# Mutations in a nanobody against a Microbacterium DUF6907 protein

Target, a DUF6907 domain-containing protein from an unclassified Microbacterium (possibly a single domain): MTLTNGRIDAPCPVWCTGDHDASKDRRLTHRSNPAAVAAVERRGRLEDGPSIAVTVDLIVGLEQSHSELWVWLGPEDDASRGMAISFESAQRLSRALAQTLESAQQS

Starting nanobody: QVQLQESGGGLVQAGGSLRLSCAASGSILSNYSPGWYRQAPGKQREFVAISRLRGTSIAGSVKGRFTISRDNAKNTVYLQMNSLEPEDTAVYYCNVQRYHLSYWGQGTQVTVSA

Here is the predicted structure of the unmutated complex.
């Protein structure tokens, strides 16, 4: 039974860091330690001549509330360019990325 | 709720040093990316430094003079400011970020006299 009016607390997944309840909603949101990926981001279109390349750190992490499991991905210091996608969508993205990179390596 | 409290500001002569501290409530700093921003009168708030998951980033205008560090056991982040110039005069704000979460302190005044 919940400790608050109708709220149900799920046990922490093994990947949860345990720093819940930083929000004002009544749900516990579990979050992982994100993986950080050092990246070089091109700003501008290739058709417009020399592009500007900047370094960014991209994060990939898990978020869960009740049974809703989501993957967060985006720049560490610019949440407005991030997104949360379903776990299944993240799996499809991972496969598409691998296939795309493999195509680029064909001789 | 995450609460942040800055300290260590004050008046200092040009060429001097100050160390700012930001204490976070709870034991959460190890999971957040803490940073420092500043705002001079009549100007927009500008980035100073951030302690990222993979290292630190420092604004170009203060690179070589300012250093960010953290002590996760004390749940505190620091900004060491050396070789201070009058242009560094501003209110300095502590910030912590995690995913879409972002929390700010109330600021501490740093004044650098010529």
């Amino acid at each position: 039974m919940t400790l608050t009016n109708g709220r149900i607390d799920a046990p922490c997944p093994v990947w949860c860091t345990g720093d819940h309840d930083a929000s004002k909603d009544r749900r516990l949101t579990h979050r992982s330690n994100p993986a950080a990926v050092a990246a070089v981001e091109r700003r501008g279109r290739l058709e417009d001549g020399p592009s500007i390349a900047v370094t960014v750190d991209l994060i990939v992490g898990l978020e869960q509330s009740h049974s809703e499991l989501w993957v967060w991905l985006g720049p560490e210091d610019d949440a407005s360019r991030g997104m949360a996608i379903s776990f299944e969508s993240a799996q499809r993205l991972s496969r598409a990325l691998a296939q795309t990179l493999e195509s680029a390596q064909q001789s | 709720q995450v609460q942040l409290q800055e300290s260590g500001g004050g008046l200092v002569q040009a060429g001097g040093s100050l160390r700012l501290s930001c204490a976070a409530s709870g034991s959460i700093l190890s999971n957040y990316s803490p940073g420092w921003y500043r705002q001079a009168p009549g100007k927009q708030r500008e980035f100073v430094a951030i302690s990222r998951l993979r290292g630190t980033s420092i604004a170009g205008s203060v690179k070589g003079r300012f250093t960010i560090s953290r002590d996760n056991a004390k749940n505190t982040v620091y900004l060491q400011m050396n070789s201070l110039e009058p242009e560094d005069t501003a209110v300095y704000y502590c910030n912590v970020q995690r995913y879409h979460l972002s929390y700010w302190g109330q600021g501490t005044q740093v004044t650098v006299s010529a």

The target site comprised strand residues, including Asp21, Arg31, Ala36 to Ala38, Asp57 and Trp72, and loop residues, including Thr17, Asp19, Ser32 to Pro34, Glu76 and Asp77. Numbering was sequential along each chain. All structures were predicted, and each effect on binding was judged from the modelled interface rather than measured. The starting nanobody, which had no reliable binding pose, served as the first parent sequence.

## Trial 1: Leu53 to Phe and Tyr99 to Lys

These mutations, in CDR2 and CDR3 respectively, were predicted to impair binding and were dropped. Neither version could be placed reliably on the target, so contacts offered no explanation.

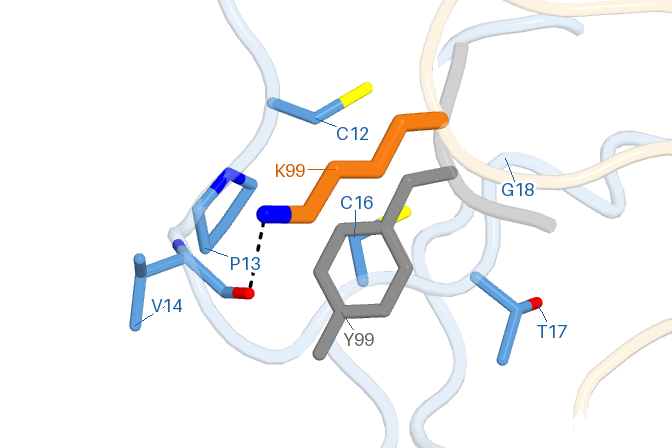
Tyr99 to Lys near target Cys16, Thr17 and Gly18, with the old binder laid onto the new pose (old side chain gray, new orange, target residues blue). These views use one predicted model apiece and draw its polar contacts as dashes; a bond that most other predictions lack is treated as absent in the text.

## Trial 2: Ser27 to Ala and Arg52 to Gln

This variant was predicted to bind better and became the parent sequence. A defined pose emerged, with Ala27 in CDR1 grazing target Asp19 and Gln52 in CDR2 resting against target Glu76. Their contributions could not be separated.

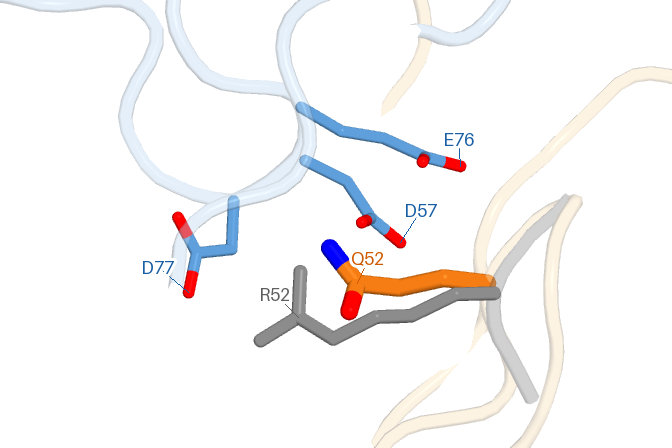
Arg52 to Gln, with target Asp57, Glu76 and Asp77.

## Trial 3: Ile50 to Pro and Arg98 to Tyr

A large loss was predicted, and the pair was discarded. Ile50 in CDR2 had contacted target Asp77. Arg98 in CDR3 had hydrogen-bonded to target Thr17 and the Asp19 backbone and formed a salt bridge with Asp19, despite lying against the like-charged target Arg31. The variant had no dependable pose, perhaps because tyrosine lacked the charge or proline distorted the backbone.

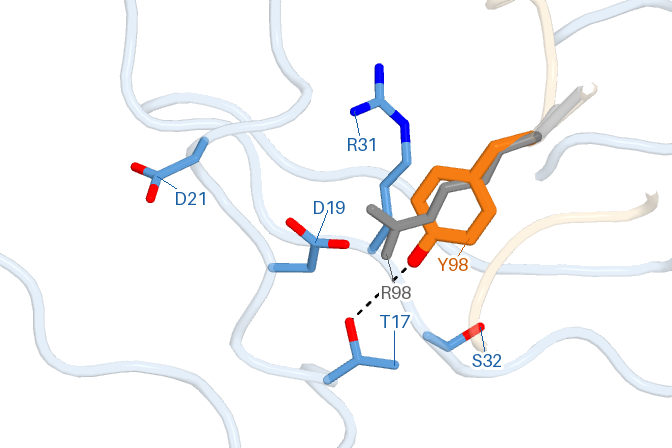
Arg98 to Tyr, with target Thr17, Asp19 and Arg31.

## Trial 4: Leu53 to Ile

The modelled interaction grew stronger, and Ile53 was kept. Both residues packed against target Pro34, Ala36 and Glu76 and hydrogen-bonded to Glu76 through their backbone, so the contacts did not explain the gain.

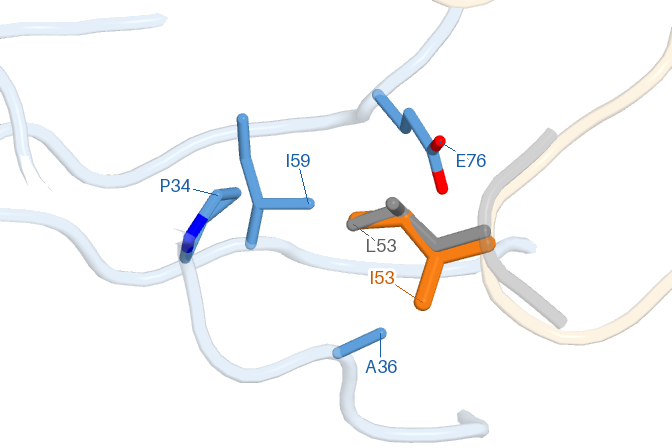
Leu53 to Ile, with target Pro34, Ala36 and Glu76.

## Trial 5: Gly26 to Tyr and Ile28 to His

Predicted binding was essentially unchanged, and the parent sequence stayed. In CDR1, Gly26 had brushed target Asp21 and Ala22, whereas Tyr26 made no lasting contact. His28 lay against target Asp19 as Ile28 had, adding a hydrogen bond from its backbone. Binder Arg98 traded its Asp19 salt bridge for a hydrogen bond to that residue's backbone.

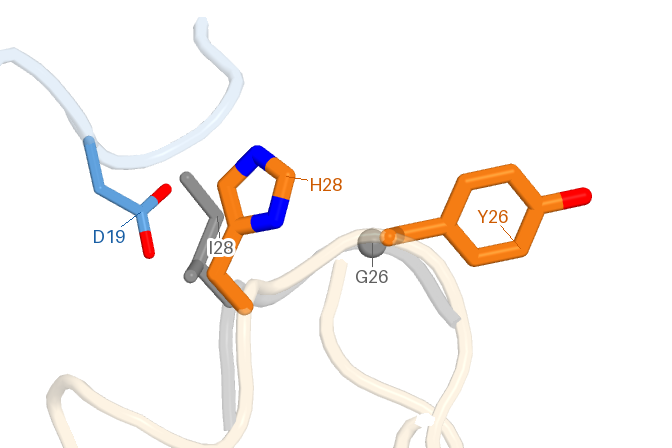
Ile28 to His and Gly26 to Tyr, with target Asp19.

## Trial 6: Tyr99 to Leu

Leu99 was predicted to bind worse and was not retained. Like tyrosine, it packed against target Arg31, Pro34, Gly61, Glu63 and Trp72, but it lost the hydrogen bonds to target Ser32 and the backbones of Ser32 and Leu62. This suggested that the pocket rewarded a polar group as well as bulk.

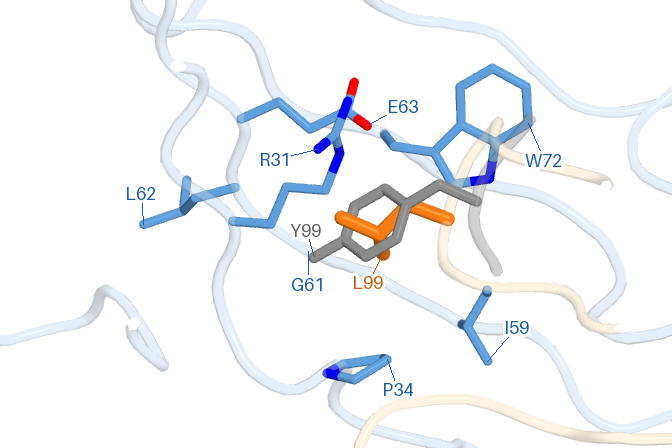
Tyr99 to Leu, with target Arg31, Pro34, Leu62 and Trp72.

## Trial 7: Arg54 to Leu

This CDR2 mutation had little predicted effect and was set aside. Arg54 had lain across target Ala36, Ala38 and Asp57, forming a salt bridge with the last. Leucine kept that packing and added target Val37, so hydrophobic contact may have offset the lost charge pair.

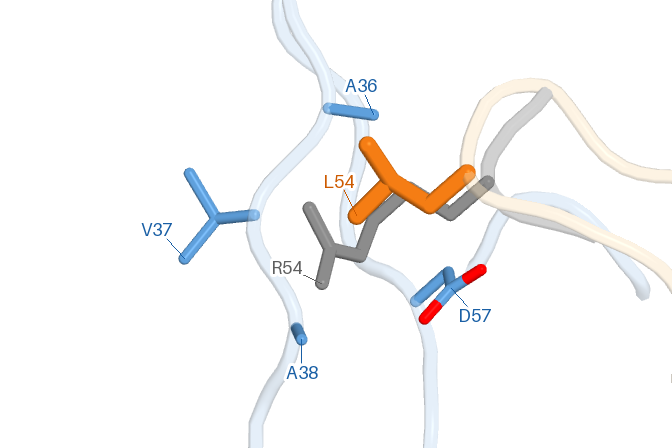
Arg54 to Leu, with target Ala36, Val37, Ala38 and Asp57.

## Trial 8: Arg54 to Phe

The modelled interaction became much weaker, and Arg54 remained. No reliable pose survived. Since leucine had been tolerated, the rigid ring's fit against target Ala36 and Ala38 was a likelier cause than the missing salt bridge.

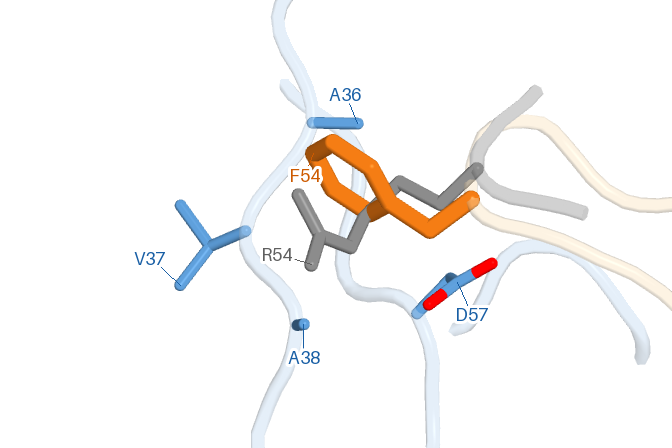
Arg54 to Phe, with target Ala36, Ala38 and Asp57.

## Trial 9: Ile53 to Leu and Leu101 to Val

The pair was predicted to impair binding severely and was rejected. The pose became uncertain, although Leu101 in CDR3 had only skimmed target Arg31. The variant differed from the well-placed trial 2 design only by Val101, which implicated that mutation, but so light a contact did not explain the loss.

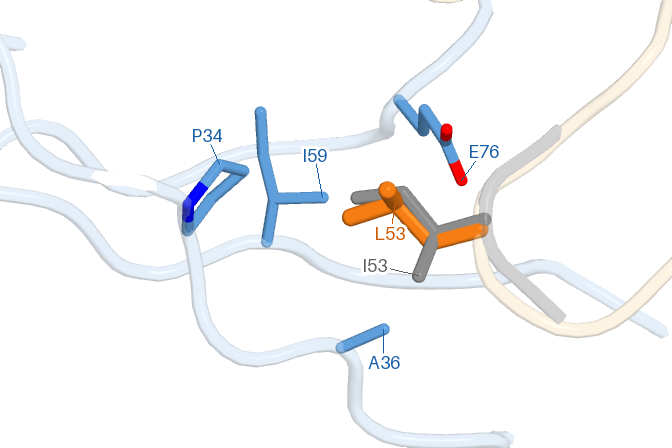
Ile53 to Leu, with target Pro34, Ala36 and Glu76.

## Trial 10: Gln52 to Asn and Arg98 to Asp

This variant was predicted to bind far worse and was discarded. It had no defined pose. Aspartate put a negative charge where arginine had paired with target Asp19, plausibly causing repulsion, and the shorter Asn52 may not have reached target Glu76.

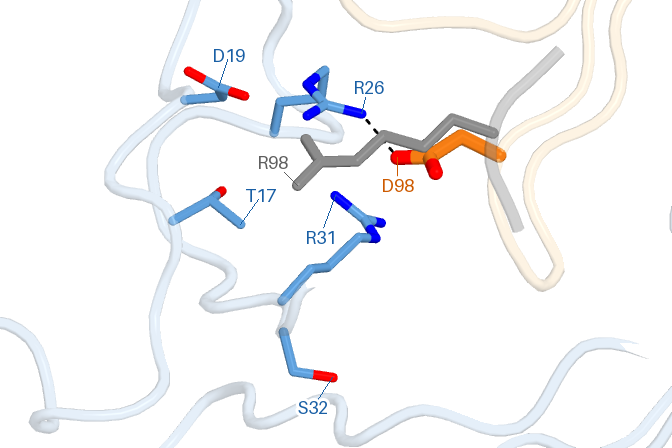
Arg98 to Asp, with target Thr17, Asp19 and Arg31.

## Trial 11: Gln52 to Asn and Arg98 to His

The result was a large predicted loss, leaving the parent sequence unchanged. The pose was again unreliable. Histidine, short and mostly neutral, was unlikely to reproduce arginine's bonds to target Thr17 and Asp19, though Asn52 could also have been responsible.

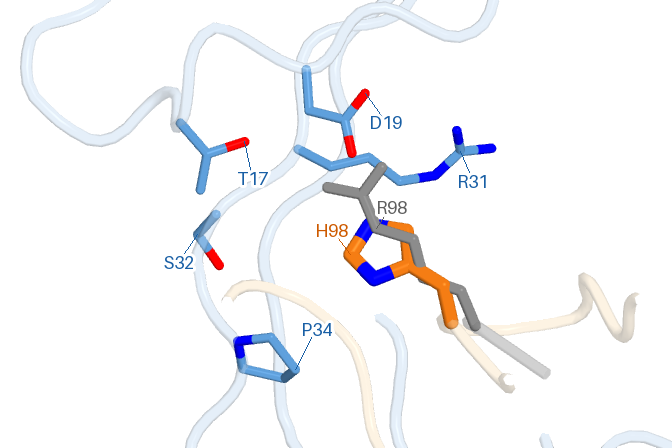
Arg98 to His, with target Thr17, Asp19 and Arg31.

## Trial 12: Arg54 to Asp

Asp54 was predicted to impair binding greatly and was dropped. The nanobody could no longer be placed with confidence. A carboxylate was probably repelled by target Asp57 and offered little nonpolar surface to Ala36 and Ala38.

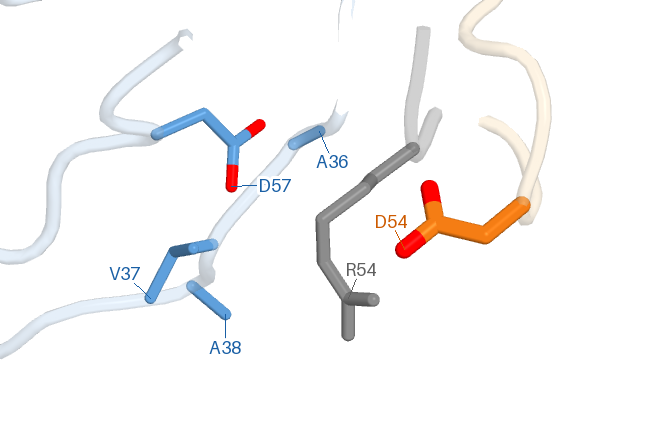
Arg54 to Asp, with target Ala36, Ala38 and Asp57.

## Trial 13: Gln52 to Lys

Lys52 was predicted to improve binding and entered the parent sequence. It preserved glutamine's contact with target Glu76 and added a salt bridge to target Asp57, a likely source of the gain. Charge alone may not have sufficed, since the starting design had carried arginine here without a defined pose.

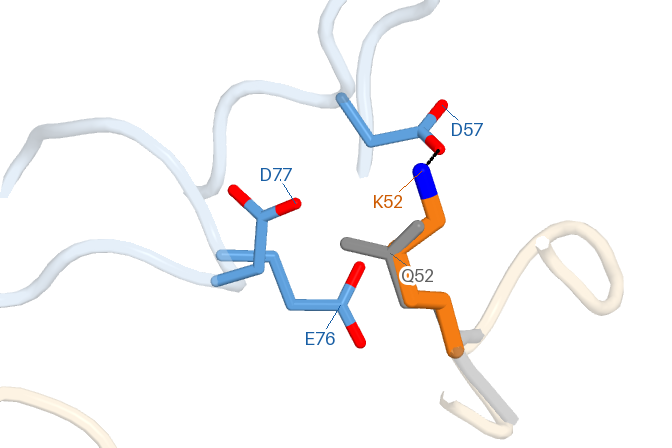
Gln52 to Lys, with target Asp57, Glu76 and Asp77.

## Trial 14: Tyr32 to Asn and Arg98 to Lys

The modelled interaction weakened sharply, and neither mutation was kept. Tyr32 in CDR1 had hydrogen-bonded to target Asp21, and Arg98 to target Thr17 and Asp19, but the variant had no trustworthy pose. Lysine conserved the charge without arginine's spread of hydrogen-bond donors, which may have mattered, as may the shortening at position 32.

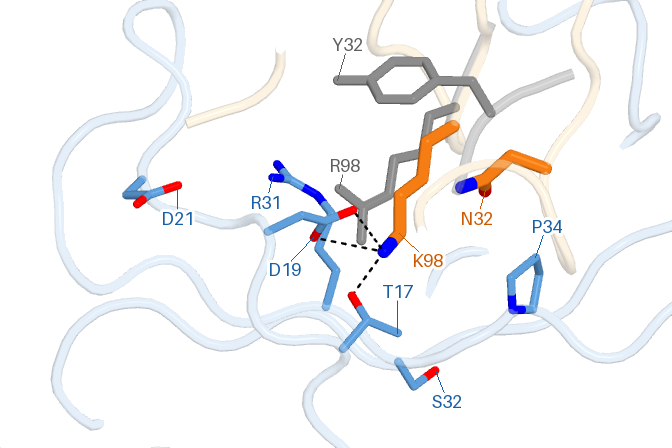
Arg98 to Lys and Tyr32 to Asn, with target Thr17, Asp19 and Asp21.

## Trial 15: Asn31 to Arg and Arg54 to Tyr

This variant was predicted to bind much worse and was rejected. In CDR1, the new arginine kept contact with target Thr17, turned a hydrogen bond with target Asp19 into a salt bridge and hydrogen-bonded to target Asn33. However, binder Ile28 lost its backbone bond to Asp19, and Tyr54 touched only target Ala36, giving up Ala38 and Asp57. The phenylalanine result made Tyr54 the likelier cause.

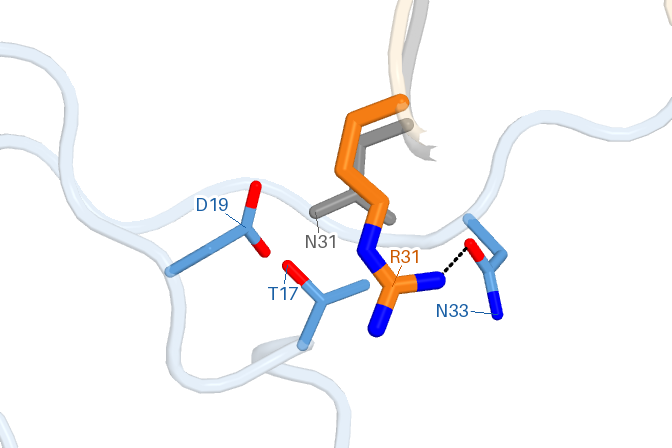
Asn31 to Arg, with target Thr17, Asp19 and Asn33.

## Trial 16: Ile53 to Trp and Arg54 to Leu

A gain was predicted, and both mutations were carried forward. Trp53 kept the contacts with target Pro34 and Glu76, including the backbone hydrogen bond, and exchanged Ala36 for Asn33. Leu54 covered target Ala36 to Ala38 and Asp57, without the salt bridge. Its earlier neutrality pointed to tryptophan's broad ring as the benefit, although the parent sequence had since changed.

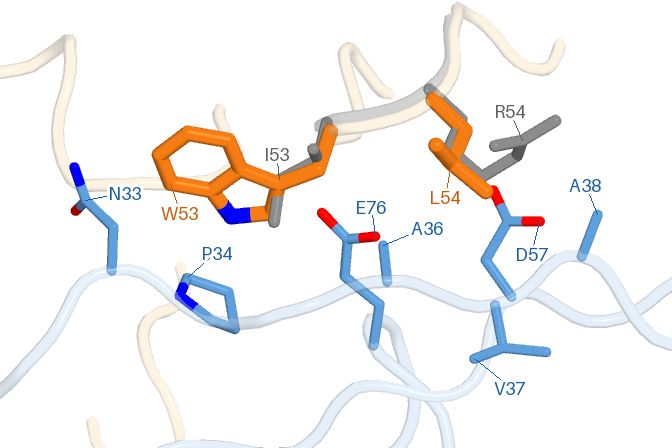
Ile53 to Trp and Arg54 to Leu, with target Asn33, Pro34, Val37 and Glu76.

## Trial 17: Tyr32 to Arg

Arg32 was predicted to bind better and was adopted. Tyr32 no longer had a stable target contact, whereas arginine formed salt bridges with target Asp19 and Asp21, which probably drove the gain. Binder Arg98 lost its Asp19 salt bridge but bonded to that residue's backbone, and binder Ile28 and Asn31 gained hydrogen bonds to target Asp19 and Asn33, respectively.

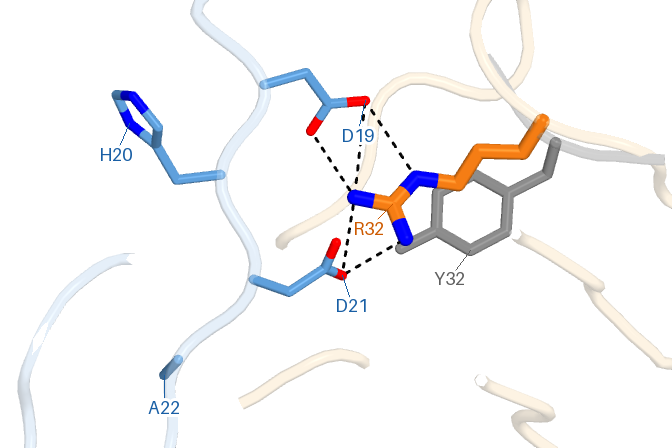
Tyr32 to Arg, with target Asp19 and Asp21.

## Final design and target preferences

The best design differed from the start by Ala27, Arg32, Lys52, Trp53 and Leu54. It had a confidently modelled interface and was predicted to bind far better.

Final sequence: QVQLQESGGGLVQAGGSLRLSCAASGAILSNRSPGWYRQAPGKQREFVAISKWLGTSIAGSVKGRFTISRDNAKNTVYLQMNSLEPEDTAVYYCNVQRYHLSYWGQGTQVTVSA

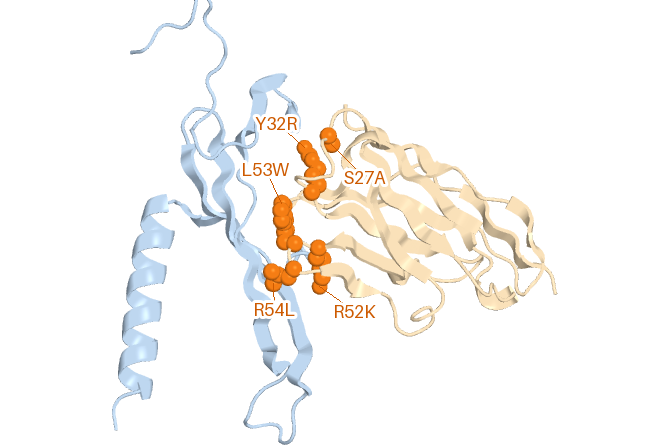
The whole final complex, with the target pale blue, the binder pale orange and side chains differing from the start as orange spheres.

The predictions favored long, positive side chains facing the target's aspartates: binder Arg32 at Asp19 and Asp21, Lys52 at Asp57, and Arg98, which finally paired with Asp21 while hydrogen-bonding to Thr17 and the Asp19 backbone. Binder Asn31, Ser33 and Tyr103 added hydrogen bonds around these positions.

For packing, they favored tyrosine at binder position 99, which both filled and hydrogen-bonded within its pocket, a large hydrophobic residue at 53 against target Pro34, and leucine or arginine at 54 over target Ala36 and Ala38.

They disfavored aromatic or acidic residues at binder position 54, leucine at 99 and probably valine at 101. Every replacement of Arg98 accompanied a large predicted loss, though always alongside a second mutation, so the predictions favored leaving it in place.